Side-chain edits in a minibinder against a NifB/NifX family protein

Target, a NifB/NifX family molybdenum-iron cluster-binding protein from Fundidesulfovibrio: MRSKRVLIPLYRDEVAPRFDLASAALVAVVTPGEEAIPTTDFLLPQPSAEGVCDLVLQKDVDVVICGAIEEEYYHYLRWKRVEVLDNVAAPARVALERFAKGALRAGDILFAKGGSDAR

Starting minibinder, 87 residues: DDYEMSEETREEAIEVIREIVDSIKGPATVTIEEYNDRVIARITTEDGDRYTIRVWVDDGELEVAISKRKPGSNGAVVEMETIRIAQ

Backbone model:
């Protein structure tokens, strides 16, 4: 069983709606069987898709969890053998925890609902 | 982001979504899901284009993020737009 390094571009405490506009990212180390998920936040004061991609490579990231990402960068990351779970709308910690359980899918929406409308 | 959206703001968010849907040509399937602090719509047109619209409150304004995906793409977004609407 091996750890996976996960990067999430951030908007406040959420997965950034746009990959290219995130001014911060977290990098987490997810180890199967461990409850703790150590994370480190990085600032991206001049947001760009290229800057996020550079951080992914610099930190040996295995998986990106993100919102909207342009085709060019999606394919670039996949070409670099980085898994991309895109179009995720969620608090970043919730997405990360769901990923750690093996249940996160691209396109997931994980915000709280106020009723019984989940179907 | 840290609070529940008021009923009035939720109604405004849904109205914005409907205006965007009305601007999309042709028949479309629309699913609107309401969450405590945002509204998210997914639209699939007859031609297979897929839109996601997210509406939430940021700094007292509605923030609207729209992304479009083409049929047969690997899920990657081909168009993105962000709109802020003063309340």
């Amino acid at each position: 069983m091996r750890s996976k390094r996960v990067l999430i571009p951030l908007y406040r405490d959420e997965v950034a709606p746009r990959f290219d506009l995130a001014s911060a990212a977290l990098v987490a180390v997810v180890t199967p069987g461990e409850e703790a998920i150590p994370t480190t936040d990085f600032l991206l004061p001049q947001p760009s898709a290229e800057g996020v991609c550079d951080l992914v490579l610099q930190k040996d990231v295995d998986v990106v969890i993100c919102g909207a990402i342009e085709e060019e960068y999606y394919h670039y990351l996949r070409w670099k053998r980085v898994e991309v779970l895109d179009n995720v709308a969620a608090p970043a910690r919730v997405a990360l925890e769901r990923f750690a359980k093996g249940a996160l899918r691209a396109g997931d929406i994980l915000f709280a609902k106020g009723g019984s409308d989940a179907r | 982001d840290d609070y529940e959206m008021s009923e009035e703001t939720r109604e405004e968010a849904i109205e914005v979504i409907r205006e965007i849907v009305d601007s999309i040509k042709g028949p479309a399937t629309v699913t609107i899901e309401e969450y405590n602090d945002r509204v998210i719509a997914r639209i699939t047109t007859e031609d297979g284009d897929r839109y996601t619209i997210r509406v939430w409150v940021d700094d007292g304004e509605l923030e609207v993020a729209i992304s479009k995906r083409k049929p047969g793409s690997n899920g990657a977004v081909v168009e993105m737009e962000t709109i802020r609407i003063a309340q």

The site consisted mostly of target loops. In the starting model, binder Tyr35, Asn36, Arg38 and Ile40 lay along the target segment from Ile109 to Gly114. Nearby, the target's stretch from Tyr11 to Arg18 mixed acidic and basic side chains with two rings, Tyr11 and Pro17, against which binder Trp56 rested. Binder residues 74 to 80 met the target's Ala68 to Glu70 loop and the helix after it.

All structures and effects described here came from a structure prediction model, not from measurement, and real binding may differ. Each variant was built on and compared with the best design so far, called the reference. Edits always refer to the binder.

1. Asp37Lys, in the loop between the first two strands, was predicted to strengthen binding. Aspartate had placed a negative charge near target Glu14. Lysine turned that likely repulsion into a salt bridge and also lay against target Phe111, which plausibly explained the gain. Other contacts shifted in both directions: binder Glu34 gained a backbone hydrogen bond with target Gly114, for example, while binder Arg69 lost its salt bridge with target Asp86. This variant became the reference.

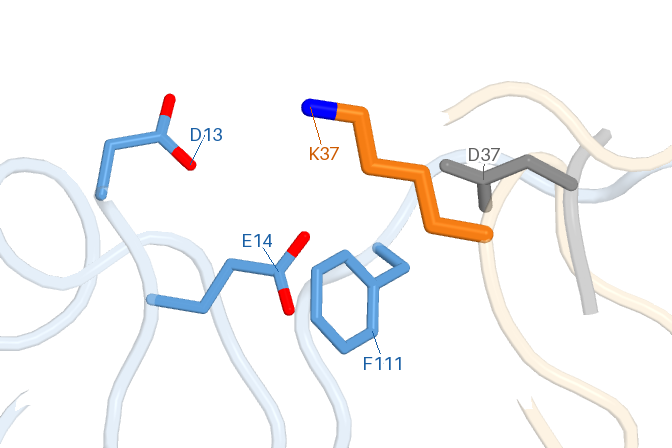
Asp37Lys near target Asp13, Glu14 and Phe111, with the old side chain in gray, the new one in orange and target residues in blue. Dashes in these pictures mark polar contacts in a single prediction; some don't hold up in repeat predictions, and the text doesn't count them.

2. Tyr35Met+Arg42Tyr, on the first and second strands, was strongly disfavored by the calculation. Tyr35 had nestled against target Ile109, Phe111, Ala112 and Lys113, and Arg42 had hydrogen-bonded to the backbone of target Gly107. The variant could not be placed reliably on the target, so its contacts were unknown, and neither edit could be blamed alone.

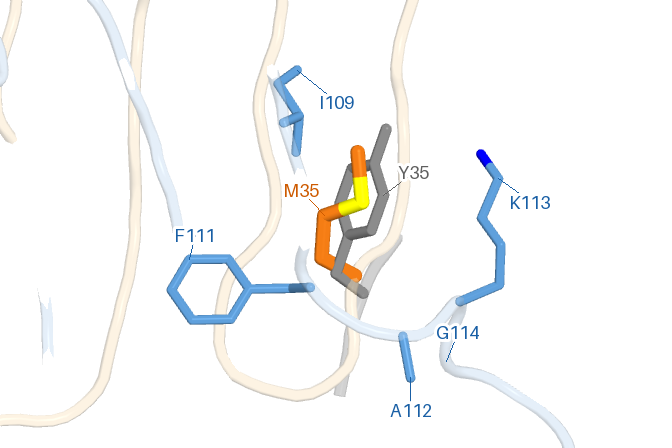
Tyr35Met, overlaid on the reference pose, with target Ile109 and Phe111 to Gly114.

3. Glu33Tyr, on the first strand, was expected to hurt binding. Glutamate had formed a salt bridge with target Lys113, which an uncharged tyrosine cannot reproduce. That loss was a reasonable explanation, although the model gave no dependable arrangement in which to inspect the new ring.

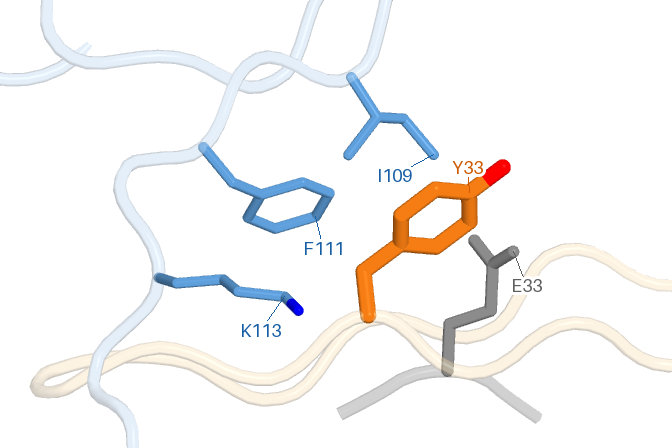
Glu33Tyr beside target Ile109, Phe111 and Lys113.

4. Glu81Ile, on the fifth strand, was predicted to be neutral. Both glutamate and isoleucine only grazed target Arg18. The acid had apparently gained little from its basic neighbor, so exchanging it for a hydrocarbon cost little. The edit was not kept.

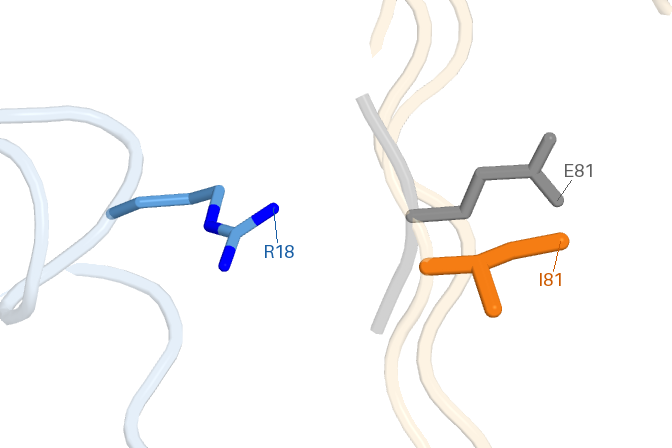
Glu81Ile and target Arg18.

5. With Lys37His+Arg42Asn, in the loop and the second strand that follows it, predicted affinity decreased sharply. Histidine is mostly uncharged at neutral pH and would be a poor substitute in the salt bridge with target Glu14, while asparagine might not reach the backbone of target Gly107 as arginine had. Either change could have mattered, and the modelled complex was too uncertain to tell.

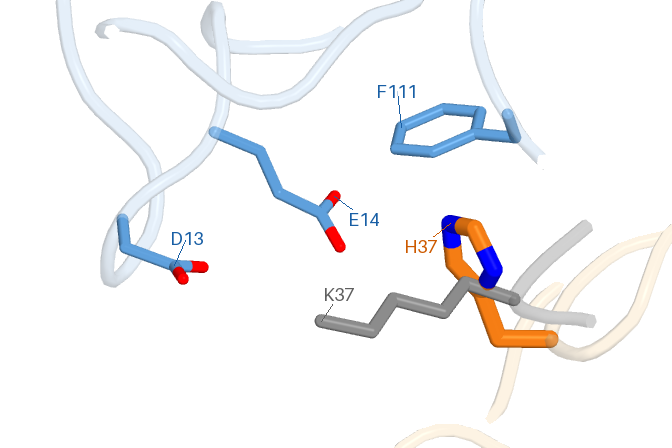
Lys37His with target Asp13, Glu14 and Phe111.

6. Lys37Asn, a single edit in that loop, was predicted to weaken binding. The short, neutral amide scarcely reached target Glu14 and Phe111, both of which lysine had engaged, and binder Asn36 lost a hydrogen bond to the backbone of target Ala112. Merely avoiding a negative charge thus seemed insufficient here: length, positive charge or both probably contributed.

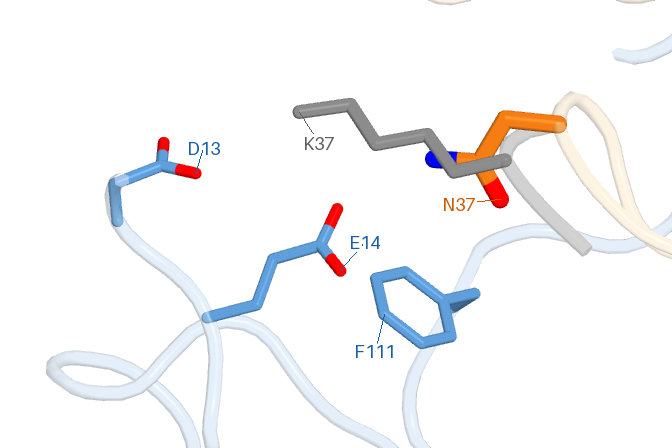
Lys37Asn near target Asp13, Glu14 and Phe111.

7. Arg54Tyr, on the third strand, left predicted affinity about the same. Arginine had hydrogen-bonded to target Asn87, and tyrosine bonded to the backbone of that residue. One polar contact may simply have stood in for another, and the reference retained arginine.

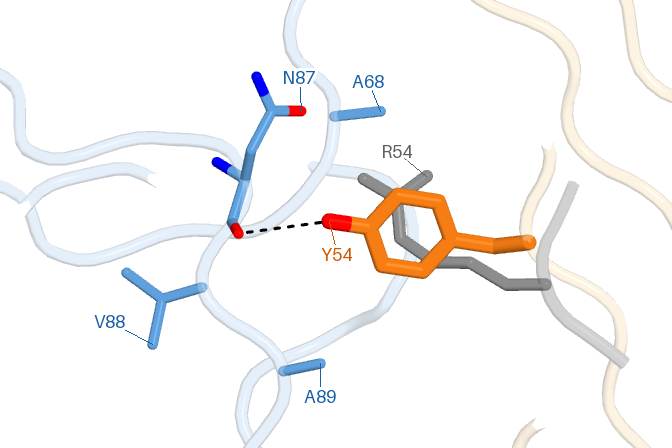
Arg54Tyr among target Ala68, Asn87, Val88 and Ala89.

8. Asn74Asp, in the loop between the fourth and fifth strands, was expected neither to help nor to hurt. Asparagine had only brushed target Tyr74, whereas aspartate made a backbone hydrogen bond to it and a salt bridge with target Arg78. The cost of drawing charged groups away from water may have offset their attraction. The edit was not carried forward.

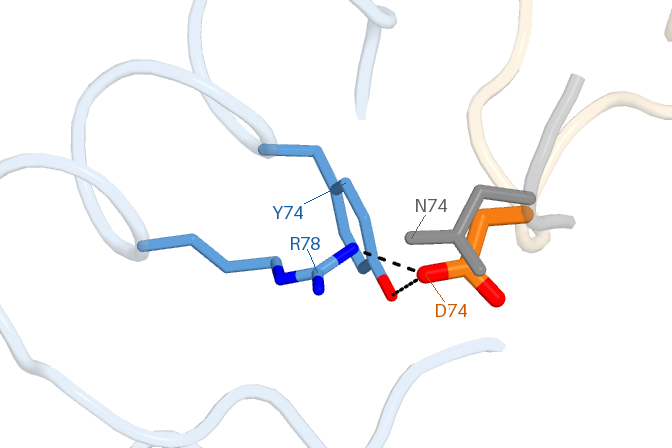
Asn74Asp with target Tyr74 and Arg78.

9. Arg38Met, on the second strand, was predicted to be deleterious. Methionine preserved arginine's packing against target Phe111 but lost the salt bridge with target Glu14. Because the nonpolar contact survived, the comparison suggested that the charge itself was valuable.

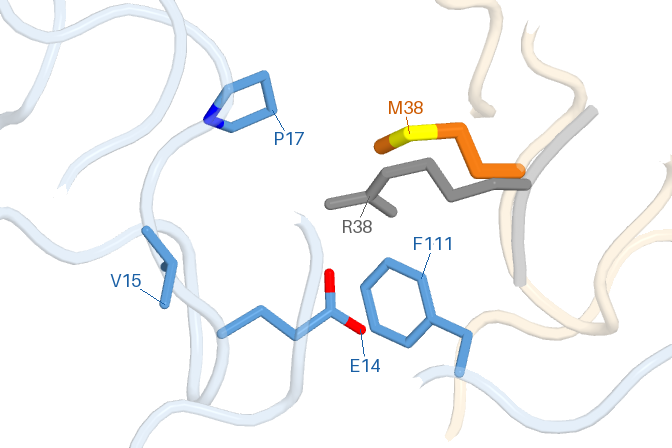
Arg38Met beside target Glu14, Val15, Pro17 and Phe111.

10. Gly75Ser, in the loop after the fourth strand, was neither favored nor disfavored by the calculation. Glycine had made only glancing contact with target Asp86 and Asn87. Serine sat against target Tyr74 and His75 and hydrogen-bonded to the latter, and binder Arg69 regained its salt bridge with target Asp86. However, binder Ala76 lost its packing against target Glu71, and binder Val77 its backbone hydrogen bond with that residue. Gains and losses appeared to cancel, and glycine stayed.

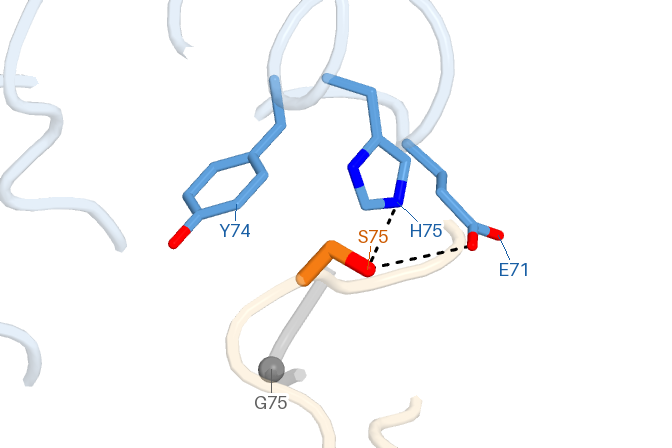
Gly75Ser near target Glu71, Tyr74 and His75.

11. Tyr35Glu+Val57Ala, on the first and third strands, was predicted to weaken binding greatly. No trustworthy binding geometry emerged. Tyr35 had packed broadly against target Ile109 and Phe111 to Lys113, whereas Val57 had hardly met target Tyr11 and Arg12. This made the tyrosine edit the likelier cause, but the pair alone could not establish it.

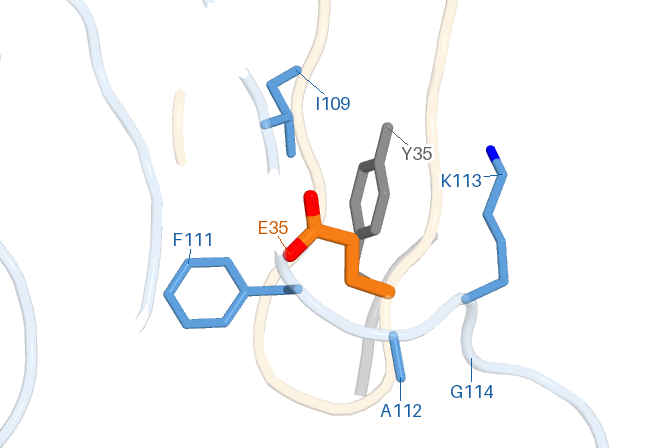
Tyr35Glu, overlaid on the reference pose, alongside target Ile109 and Phe111 to Gly114.

12. Arg10Val, in the first helix, had essentially no effect on predicted affinity. Arginine had been at the fringe of the interface, near target Gly114 and Gly115, and valine made no consistent contact. There was apparently little to lose, and the reference was unchanged.

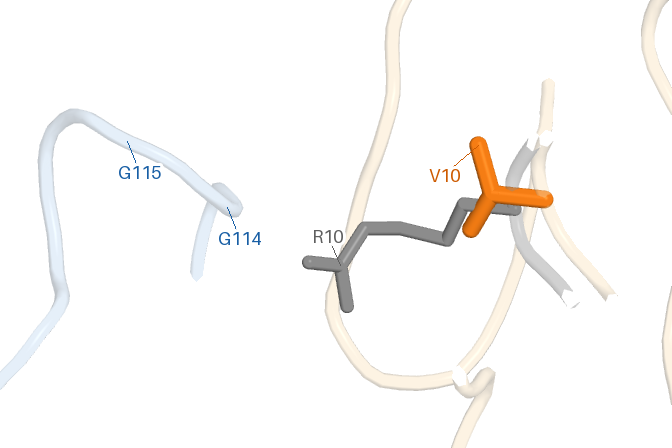
Arg10Val with target Gly114 and Gly115.

13. Tyr35Glu, now alone on the first strand, was expected to hurt binding severely. Again the binder could not be positioned with confidence, so this edit was sufficient for a large loss without Val57Ala. A carboxylate probably suited the nonpolar surface of target Ile109 and Phe111 poorly, since it lacks a broad aromatic face and is costly to bury.

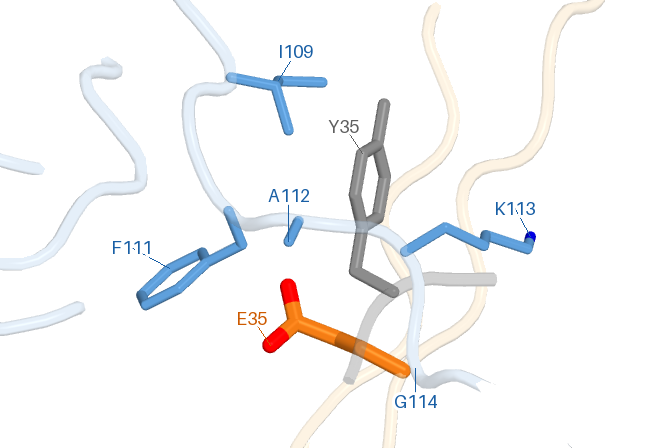
Tyr35Glu with target Ile109, Phe111, Ala112, Lys113 and Gly114.

14. With Arg54Gln+Arg69Glu, on the third and fourth strands, predicted affinity increased greatly. The contacts did not explain why. Gln54 gave up arginine's hydrogen bond to target Asn87 and only skimmed target Pro17 and Ala89, while position 69 remained marginally in touch with target Asn87. Lowering the binder's net charge may have improved longer-range electrostatics or favored its own fold, but neither edit was tested alone. Both entered the reference.

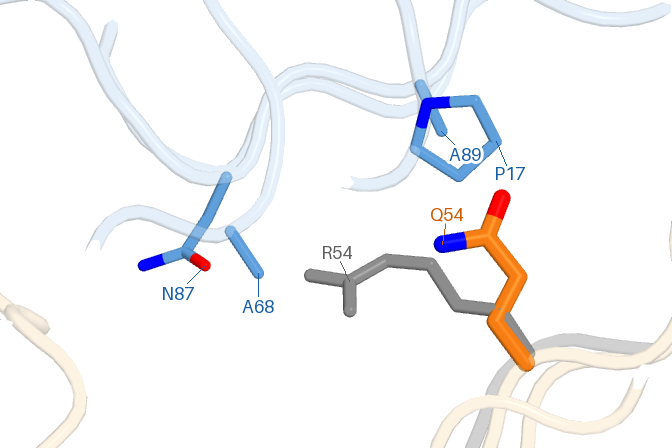
Arg54Gln among target Pro17, Ala68, Asn87 and Ala89.

15. Asn36Gln, in the loop after the first strand, was predicted to be highly deleterious. Glutamine kept the packing and backbone pairing with target Ala112, but lost the hydrogen bond from asparagine's side chain to that residue's backbone. Binder Lys37 also stopped packing against target Phe111, and binder Arg10 against target Gly114. One extra methylene probably put the amide out of position and disturbed a closely fitted loop.

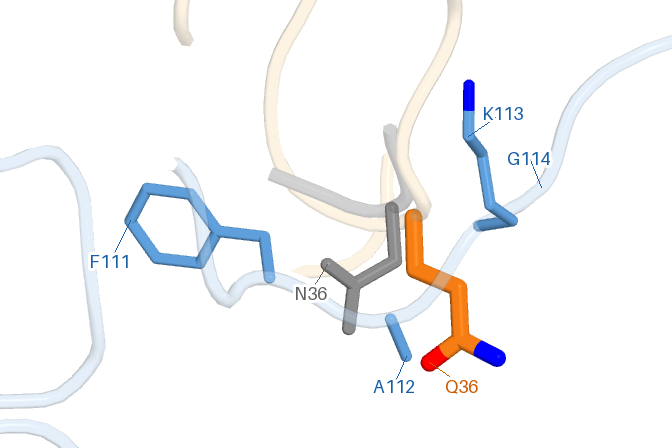
Asn36Gln beside target Phe111, Ala112, Lys113 and Gly114.

16. Met80Ile, on the fifth strand, was disfavored by the calculation. Isoleucine retained methionine's contacts with target Arg18, Ala68 and Glu70 and added target Ile69. Yet the losses elsewhere included the backbone hydrogen bond between binder Val77 and target Ile69, and the packing of binder Ala76 against target Glu71. The stiffer, beta-branched side chain may have fitted at the expense of the neighboring loop.

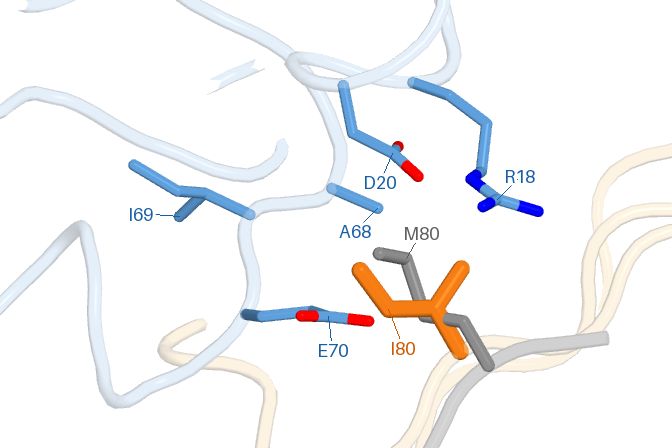
Met80Ile with target Arg18, Asp20, Ala68, Ile69 and Glu70.

17. Lys37Arg, in the loop before the second strand, was expected to help binding. Arginine preserved the salt bridge with target Glu14 and the contact with target Phe111, and formed a further salt bridge with target Asp13. Its broad guanidinium group seemed better able than lysine's amine to span adjacent acids, consistent with the poorer results for aspartate and asparagine here. The edit was carried into the reference.

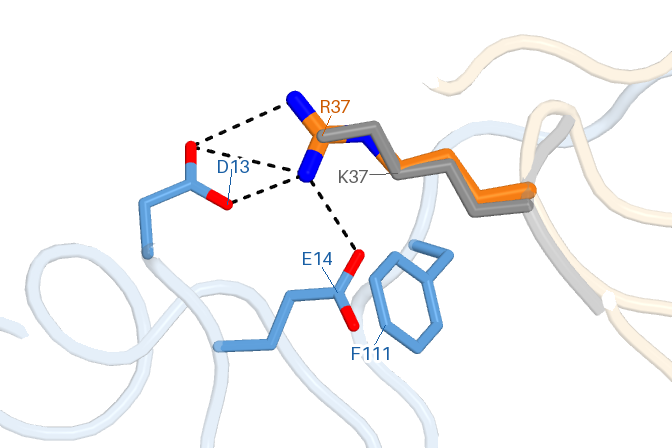
Lys37Arg near target Asp13, Glu14 and Phe111.

18. Val77Ser, in the loop before the fifth strand, was predicted to strengthen binding. Serine gave up valine's packing against target Ala68 but kept the backbone hydrogen bonds with target Ile69 and Glu71, while binder Met80 gained contact with target Ile69. A smaller, polar side chain may have let this region settle more comfortably, though the contacts offered only a partial explanation. This variant became the reference.

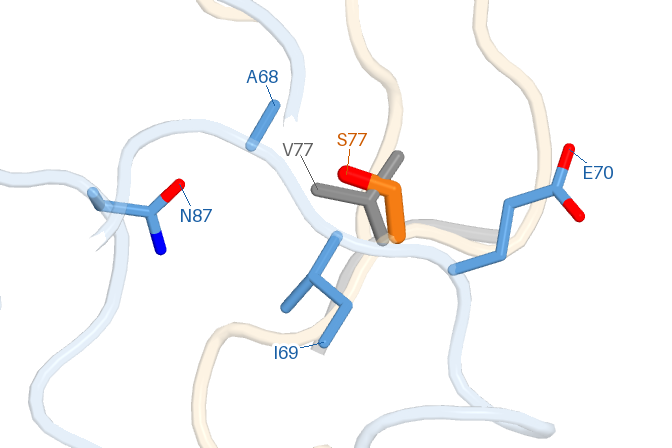
Val77Ser beside target Ala68, Ile69, Glu70 and Asn87.

The best design overall carried Asp37Arg+Arg54Gln+Arg69Glu+Val77Ser. Its interface was modelled with confidence, and it was predicted to bind far better than the starting design.

Final sequence: DDYEMSEETREEAIEVIREIVDSIKGPATVTIEEYNRRVIARITTEDGDRYTIQVWVDDGELEVAISKEKPGSNGASVEMETIRIAQ

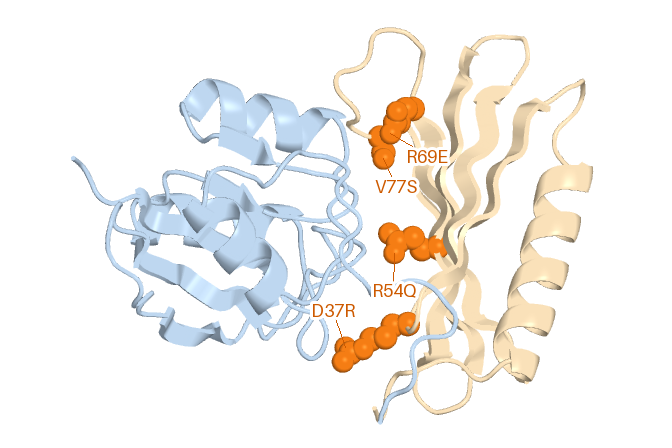
The final complex, with the target in pale blue, the binder in pale orange and the side chains that differ from the start as orange spheres.

Against this target, the predictions favored long, positively charged side chains at binder positions 37 and 38, where they could pair with target Glu14 while resting on target Phe111. Arginine was the best residue tried at 37, reaching target Asp13 as well. Along the target's Ile109 to Gly114 segment, they favored keeping the binder's aromatic Tyr35, the short amide of Asn36, and an acid at 33 opposite target Lys113.

At the target's Ala68 to Glu71 stretch, the preferred arrangement was backbone pairing through binder position 77, with serine rather than valine, supported by a flexible methionine at 80. Binder Gln54 and Glu69 were favored as a pair over two arginines. Binder Trp56 and Ile40 supplied nonpolar contacts in both the first and final models, but their importance was never tested.

The calculations argued against an acid at binder position 35 or 37, removing the charge at 33, 37 or 38, lengthening the amide at 36, and placing a branched isoleucine at 80. The single edits tried at binder positions 10, 54, 74, 75 and 81 made little predicted difference, even where they added contacts.